# Mutating a minibinder against a DUF3168 protein

The surface this binder covers combines a helix, neighboring strands and several loops of a DUF3168 domain-containing protein from unclassified Autographiviridae.

Target sequence: MARDVSNFIRISIPVSVLRTEPVHEAVKTLTAAAGGGTSWSADGAWFDSEDNLHSESVRVFVWNFHTDDYGKVDAAARQLVERLFEAGEKAVLKERNYDLGIAERARTVPGYAARMLFAPTKH

Starting binder, 90 residues: GEEIVLANDPVRGTRVRFIFRGKTATVRIYDLDGRLLSDDDMEIQYQGRDGEADEPNSVTSVAARRADGSRALFLITAAGEVYMKELRPQ

Modelled complex:
């Protein structure tokens, strides 16, 4: 019987920080909480305030999960973001799609959002 | 103290009052005429928020257990909506 895993979290992680033990362990924890994950290589690019192009190699992770696992998946995702900030990342792109399977129409509820999360400012 | 959150359930057409007290929540569900449909005291098993409290797309997540052991997930949006799902027993 197929399991409904329409919920997902997607996080892009620079390759350089992915190899650090705290980030690698947090990815493993989230993968276990979700019951699996997929990932692929990508390049991120952005322009700074002086119109200089910056790029970096990232690995994009997607964790699809069942609503029953929501709490442990969400907690593990929060920990991964924290570990990314501790590893020196200033900003983390986190996408989520919450699909509780309660709407009869083909719409996810409460649905998709993408957030740029910023590291806490320290003195 | 107590934190009170009011939300509408657009799927069921009901209104929901959450009364949070530390690790517990009272969840009262009313019909549109104000009649009480249910009143559960629940133990919170998980609580978190995606986004800042005043952010338009924020979602507060609460997974909680009733006295009979049944569990529910509530996703409460900044727009004042709640989406509820009964969870499988663990």
């Amino acid at each position: 019987m197929a399991r409904d895993v329409s919920n997902f979290i997607r996080i892009s992680i620079p390759v350089s920080v992915l190899r650090t033990e705290p980030v690698h362990e947090a990815v493993k924890t989230l993968t276990a909480a979700a019951g699996g994950g997929t990932s692929w290589s990508a390049d991120g690019a952005w322009f700074d305030s002086e119109d200089n192009l910056h790029s970096e190699s990232v690995r994009v992770f997607v964790w699809n999960f069942h609503t029953d696992d929501y709490g442990k998946v969400d907690a593990a995702a929060r920990q991964l973001v924290e570990r990314l900030f501790e590893a020196g990342e200033k900003a983390v792109l986190k996408e989520r799609n919450y699909d509780l399977g309660i709407a009869e129409r083909a719409r996810t509820v409460p649905g998709y959002a993408a957030r740029m999360l910023f590291a806490p400012t320290k003195h | 103290g107590e934190e009170i959150v009011l939300a509408n359930d657009p799927v069921r057409g009901t209104r929901v009052r959450f009364i949070f007290r530390g690790k517990t929540a009272t969840v009262r569900i009313y019909d549109l005429d104000g009649r009480l449909l249910s009143d559960d005291d629940m133990e919170i098993q998980y609580q978190g928020r995606d986004g800042e409290a005043d952010e338009p797309n924020s979602v507060t997540s609460v997974a909680a257990r009733r006295a009979d052991g049944s569990r529910a997930l509530f996703l409460i949006t900044a727009a004042g909506e709640v989406y509820m799902k009964e969870l499988r027993p663990q």

All structures and binding outcomes here are computed, not measured. Each variant is compared with the reference, the best design so far, and mutated positions always belong to the binder.

## V to R at position 59, L to I at position 75

Are these mutations likely to hurt the interaction?

Prediction: Yes, badly. No reliable complex emerges. Both are strand positions: L75 rests against target Y70, Y98, L100 and P110, while V59 grazes target R96 and P110. Arginine may be repelled there, but either mutation could be responsible.

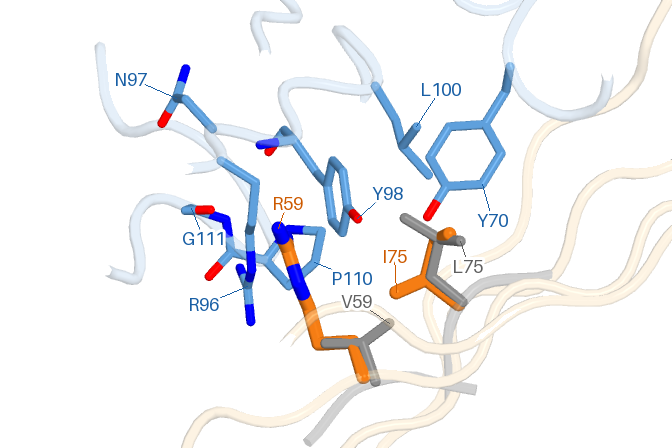
Mutations at 59 (V to R) and 75 (L to I), overlaid on the earlier pose near target Y70, R96, Y98 and P110, with old side chains gray, new ones orange and target residues blue. Here and below, any dashes link polar atoms that lie close in one sampled model; the description keeps to bonds found in a majority of the models.

## R to Q at positions 28 and 49

Verdict on this pair?

Prediction: Beneficial, so it becomes the reference. Strand position 28 has no lasting target contact, and strand position 49 keeps its backbone hydrogen bond to target R78. Binder K85 loses its bond to the target L100 backbone. The contacts do not explain the gain, though less positive charge may help.

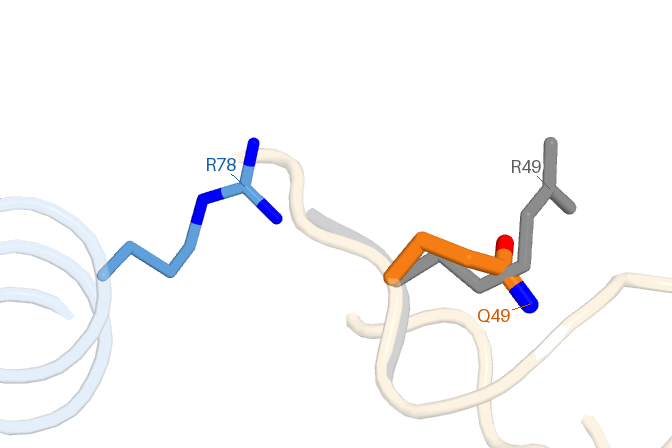
R to Q at position 49, beside target R78.

## Y to F at position 83

Would this variant outcompete the reference?

Prediction: Plausibly not; they look evenly matched, and the reference stays. This strand ring still touches target I102 and V109 but leaves P110, while binder K85 regains its bond. The hydroxyl seems dispensable.

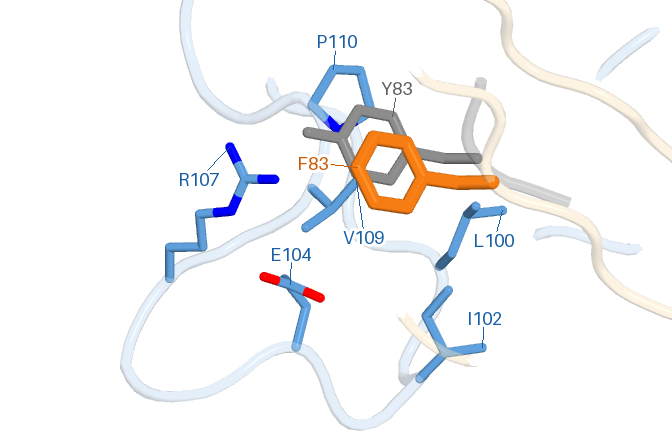
Y to F at position 83, near target I102, V109 and P110.

## A to E at position 63

Is this mutation likely to hurt?

Prediction: No, it should help greatly, and it is carried forward. Alanine on this strand makes no steady contact. Glutamate hydrogen-bonds to the backbone of target G71, probably anchoring the binder to the helix.

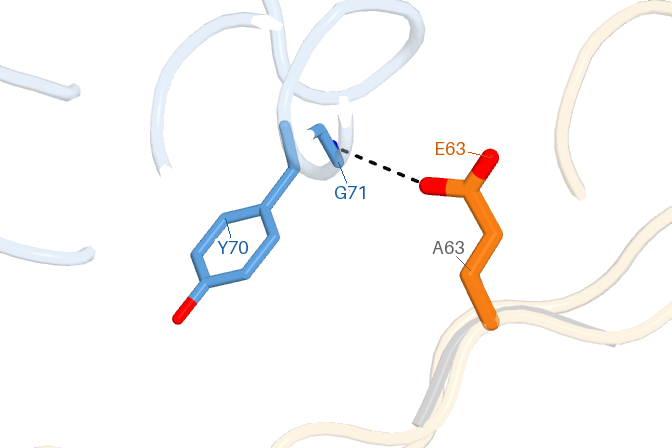
A to E at position 63, beside target Y70 and G71.

## L to Y at position 75

Verdict on tyrosine here?

Prediction: Detrimental, so leucine stays. The ring keeps leucine's partners, but binder D50, V59 and Y83 lose contact with target K94, Y98 and P110, respectively. Its bulk probably displaces its neighbors.

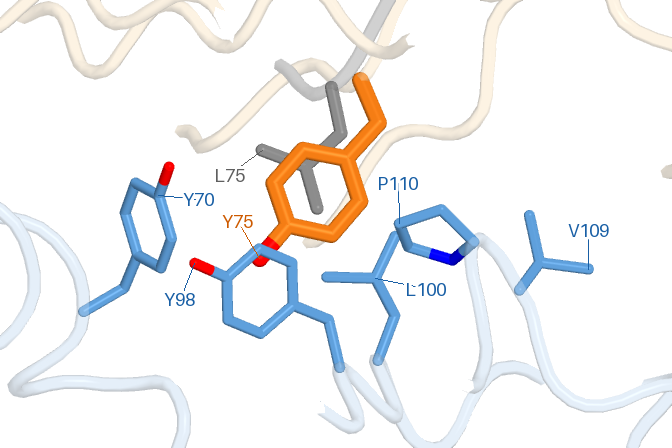
L to Y at position 75, among target Y70, Y98, L100 and P110.

## K to E at position 85, R to L at position 88

Would this variant outcompete the reference?

Prediction: No, plausibly it would lose, and it is dropped. Strand position 85 trades target I102 for L100. Loop position 88 escapes the like charge of target R3 but gives up its salt bridge to target D68. Either change could account for the cost.

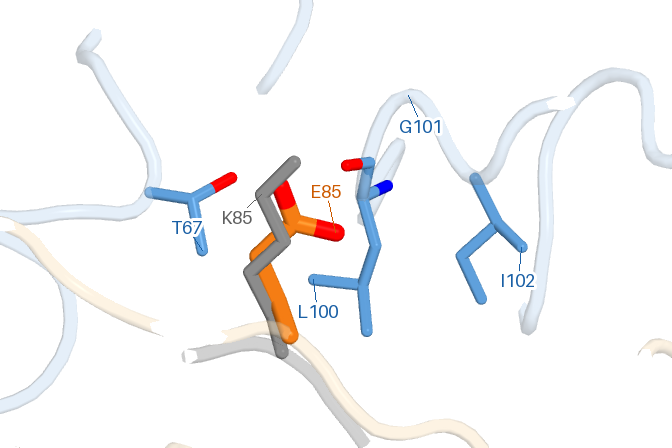
K to E at position 85, near target T67, L100 and I102.

## I to T at position 4, E to D at position 55, S to I at position 61

Are these mutations likely to hurt?

Prediction: No, they should help, and all are carried forward. Strand position 4 makes no steady contact, and loop position 55 keeps its salt bridge to target R115. On its strand, I61 gives up serine's hydrogen bond to target Y70 but lies against target Y70, D74 and Y98. Fuller packing is a plausible cause, though no variant isolates it.

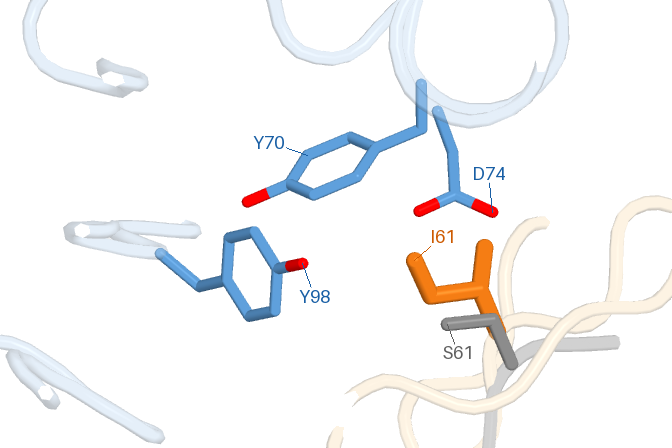
S to I at position 61, among target Y70, D74 and Y98.

## V to I at position 11, E to Q at position 63, K to P at position 85

Verdict on this combination?

Prediction: Strongly detrimental; the reference stays. Loop position 11 still touches target I102, and Q63 still bonds to target G71, though without a charge. P85 loses lysine's hydrogen bond to the target L100 backbone and may distort its strand. The effects cannot be separated.

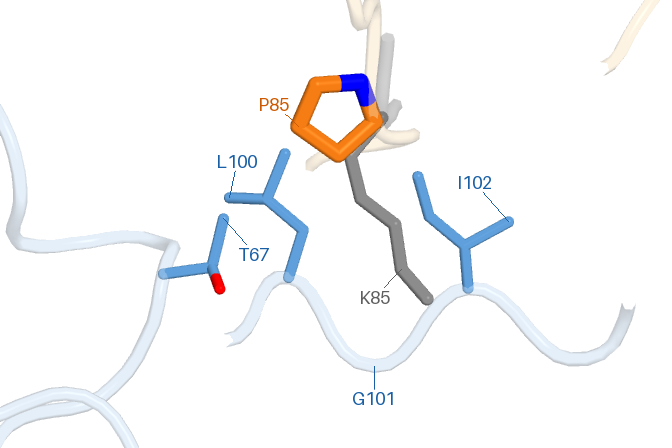
K to P at position 85, near target T67 and L100.

## N to E at position 57, K to L at position 85

Would this variant outcompete the reference?

Prediction: No, plausibly it would lose heavily, and it is dropped. Loop position 57 keeps its backbone bond to target R115 but not to R96. L85 touches target L100 without bonding and leaves T67. Binder D50 and V59 also leave target Y98, suggesting a wider loosening.

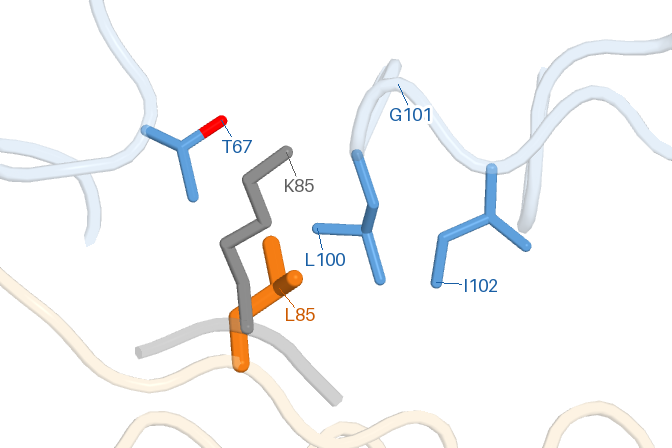
K to L at position 85, near target T67 and L100.

## V to H at position 11, V to D at position 59

Are these mutations likely to hurt?

Prediction: Yes, severely, so both valines stay. No dependable pose is found. In the reference, V11 meets target I102, and V59 meets target Y98 and P110. Both charged replacements at 59 fare badly, hinting at a nonpolar preference, but neither appears alone.

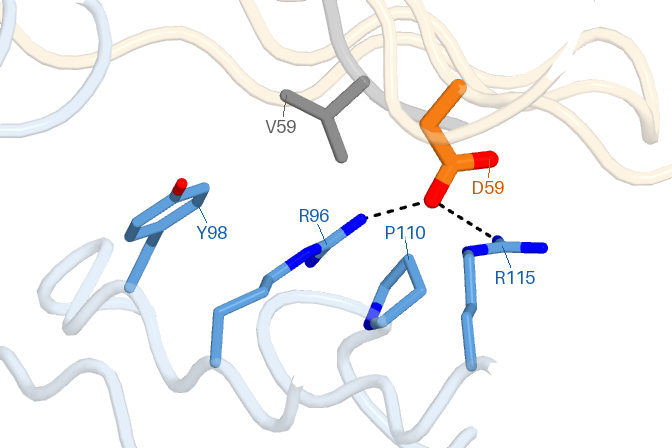
V to D at position 59, near target R96, Y98 and P110.

## Q to M at position 49, D to F at position 50, L to R at position 73

Verdict on these strand mutations?

Prediction: Strongly detrimental; none is kept. The binder shifts, and M49 loses the backbone bond to target R78. F50 exchanges salt bridges with target K94, R96 and R115 for nonpolar contacts, while R73 leaves target Y70 to bond with T67 and L100. The new contacts apparently cannot replace the old charge pairing and packing.

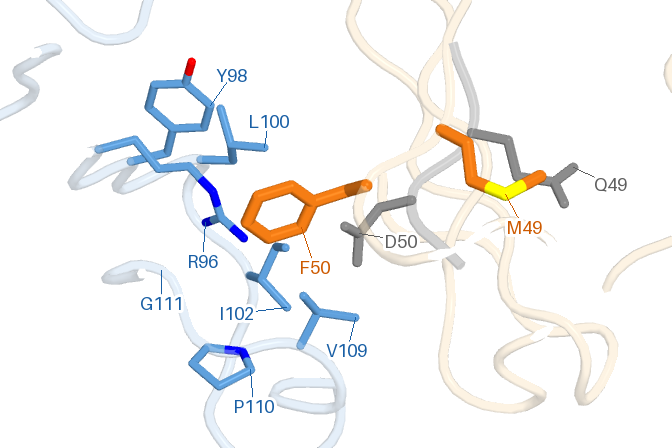
Q to M at position 49 and D to F at position 50, with the old binder overlaid on the new pose near target R96, Y98, L100 and V109.

## L to F at position 75

Would this variant outcompete the reference?

Prediction: No, plausibly it would lose by a wide margin, so leucine stays. Phenylalanine keeps the same partners, but binder D50, N57 and V59 lose contact with target K94, R96 and Y98, respectively. As with tyrosine, the ring seems too large.

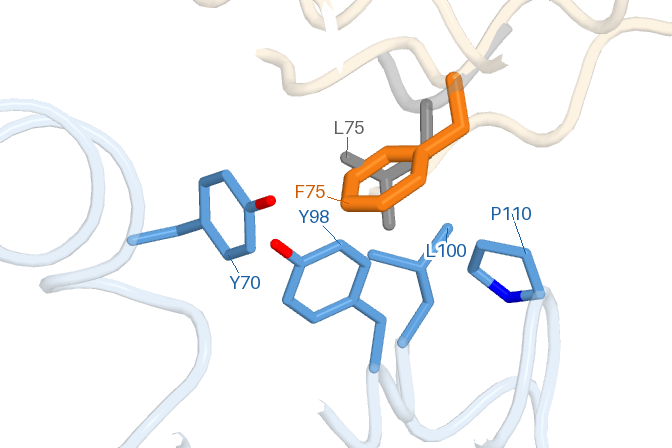
L to F at position 75, among target Y70, Y98, L100 and P110.

## D to T at position 55, K to E at position 85

Are these mutations likely to hurt?

Prediction: Yes, greatly, and they are dropped. Neutral T55 loses the salt bridge to target R115. E85 loses lysine's contact with target T67 and its bond to L100. Both losses may contribute.

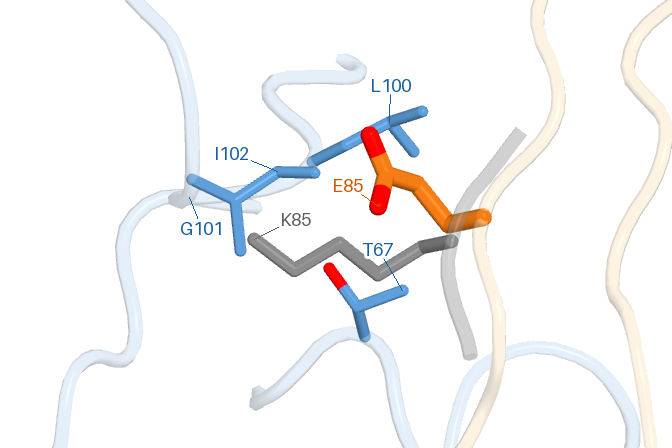
K to E at position 85, near target T67, L100 and I102.

## Y to R at position 46

Verdict on arginine here?

Prediction: Strongly detrimental, so tyrosine stays. From its strand, tyrosine covers target G71, D74 and A75 and hydrogen-bonds to D74. Arginine touches only target G71 and K72. A flat ring probably suits this helix face better than a flexible, charged chain.

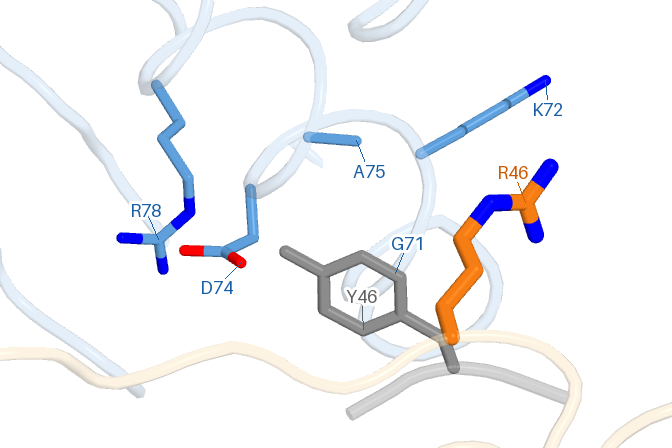
Y to R at position 46, near target G71, K72, D74 and A75.

## Q to K at position 49, N to Q at position 57, R to F at position 88

Would this variant outcompete the reference?

Prediction: Plausibly not; they look evenly matched, and the reference stays. Positions 49 and 57 keep their backbone bonds, and Q57 also reaches target Y112 and A113. F88 only brushes target D68, losing the salt bridge and backbone bond. Gains and losses may cancel.

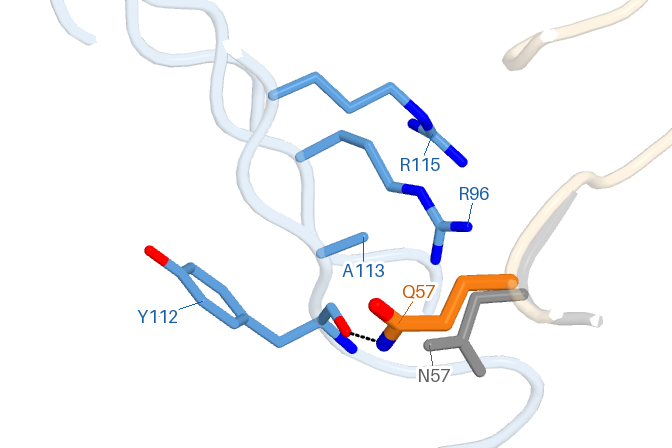
N to Q at position 57, near target R96, Y112, A113 and R115.

## I to V at position 61, T to V at position 77

Are these strand mutations likely to hurt?

Prediction: Yes, greatly, so neither is kept. The shorter V61 leaves target Y70 and Y98, and V77 only grazes target P110, which threonine presses against. Looser packing probably explains the loss, though the mutations are not tested apart.

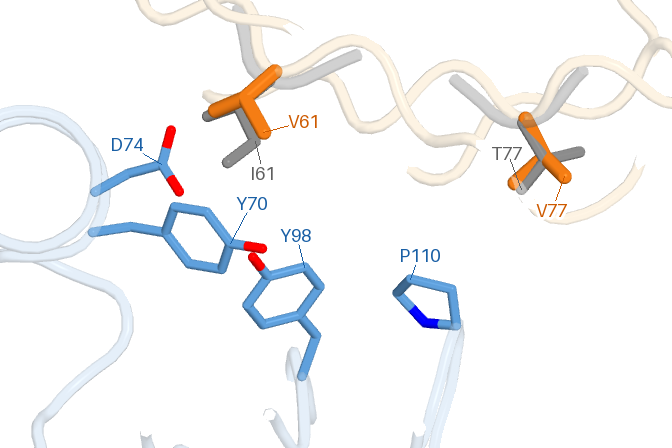
I to V at position 61 and T to V at position 77, near target Y70, D74, Y98 and P110.

## Y to E at position 46, Y to V at position 83, M to V at position 84

Verdict on these strand mutations?

Prediction: Strongly detrimental; the reference stays. E46 retains only target G71 and may be repelled by target D74. V83 loses the ring's contacts with target I102, V109 and P110, while position 84 has little contact either way. Losing both rings is the likely cost.

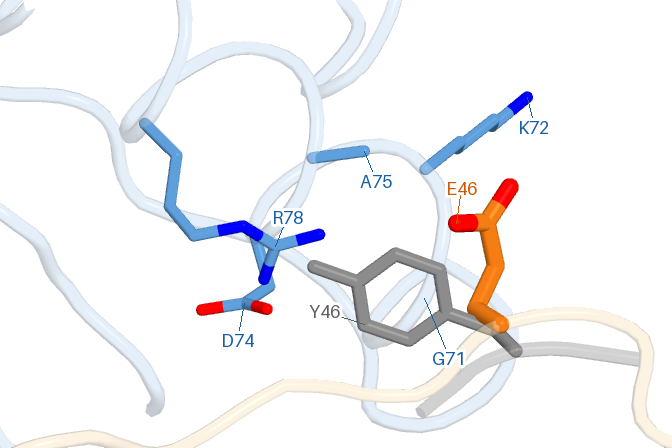
Y to E at position 46, near target G71, D74 and A75.

## What this target wants from a binder

The best design carries T4, Q28, Q49, D55, I61 and E63. Its modelled interface is confident, and it is predicted to bind far better than the start.

Final binder: GEETVLANDPVRGTRVRFIFRGKTATVQIYDLDGRLLSDDDMEIQYQGQDGEADDPNSVTIVEARRADGSRALFLITAAGEVYMKELRPQ

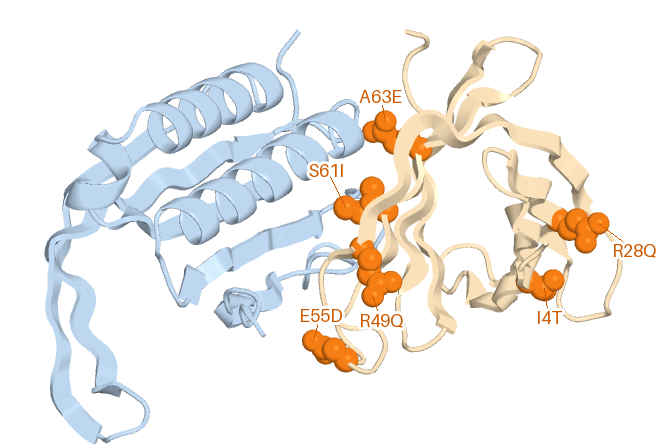
The final complex, with the target pale blue, the binder pale orange and side chains that differ from the start as orange spheres.

The predictions favor closely fitted aliphatic residues, binder V59, I61, L73 and L75, over the patch formed by target Y70, Y98, L100 and P110. Along the target helix, they favor tyrosine at 46 and glutamate at 63. Position 83 accepts tyrosine or phenylalanine against target I102 and V109.

With less certainty, since these positions change only alongside others, they favor acidic residues at 50 and 55 facing the target's K94, R96 and R115 cluster, and lysine at 85. Positions 49 and 57 bond through their backbones and tolerate some variation.

The clearest things to avoid are aromatic rings at 75 and arginine at 46. Charge at 59 and a shorter side chain at 61 also look unfavorable.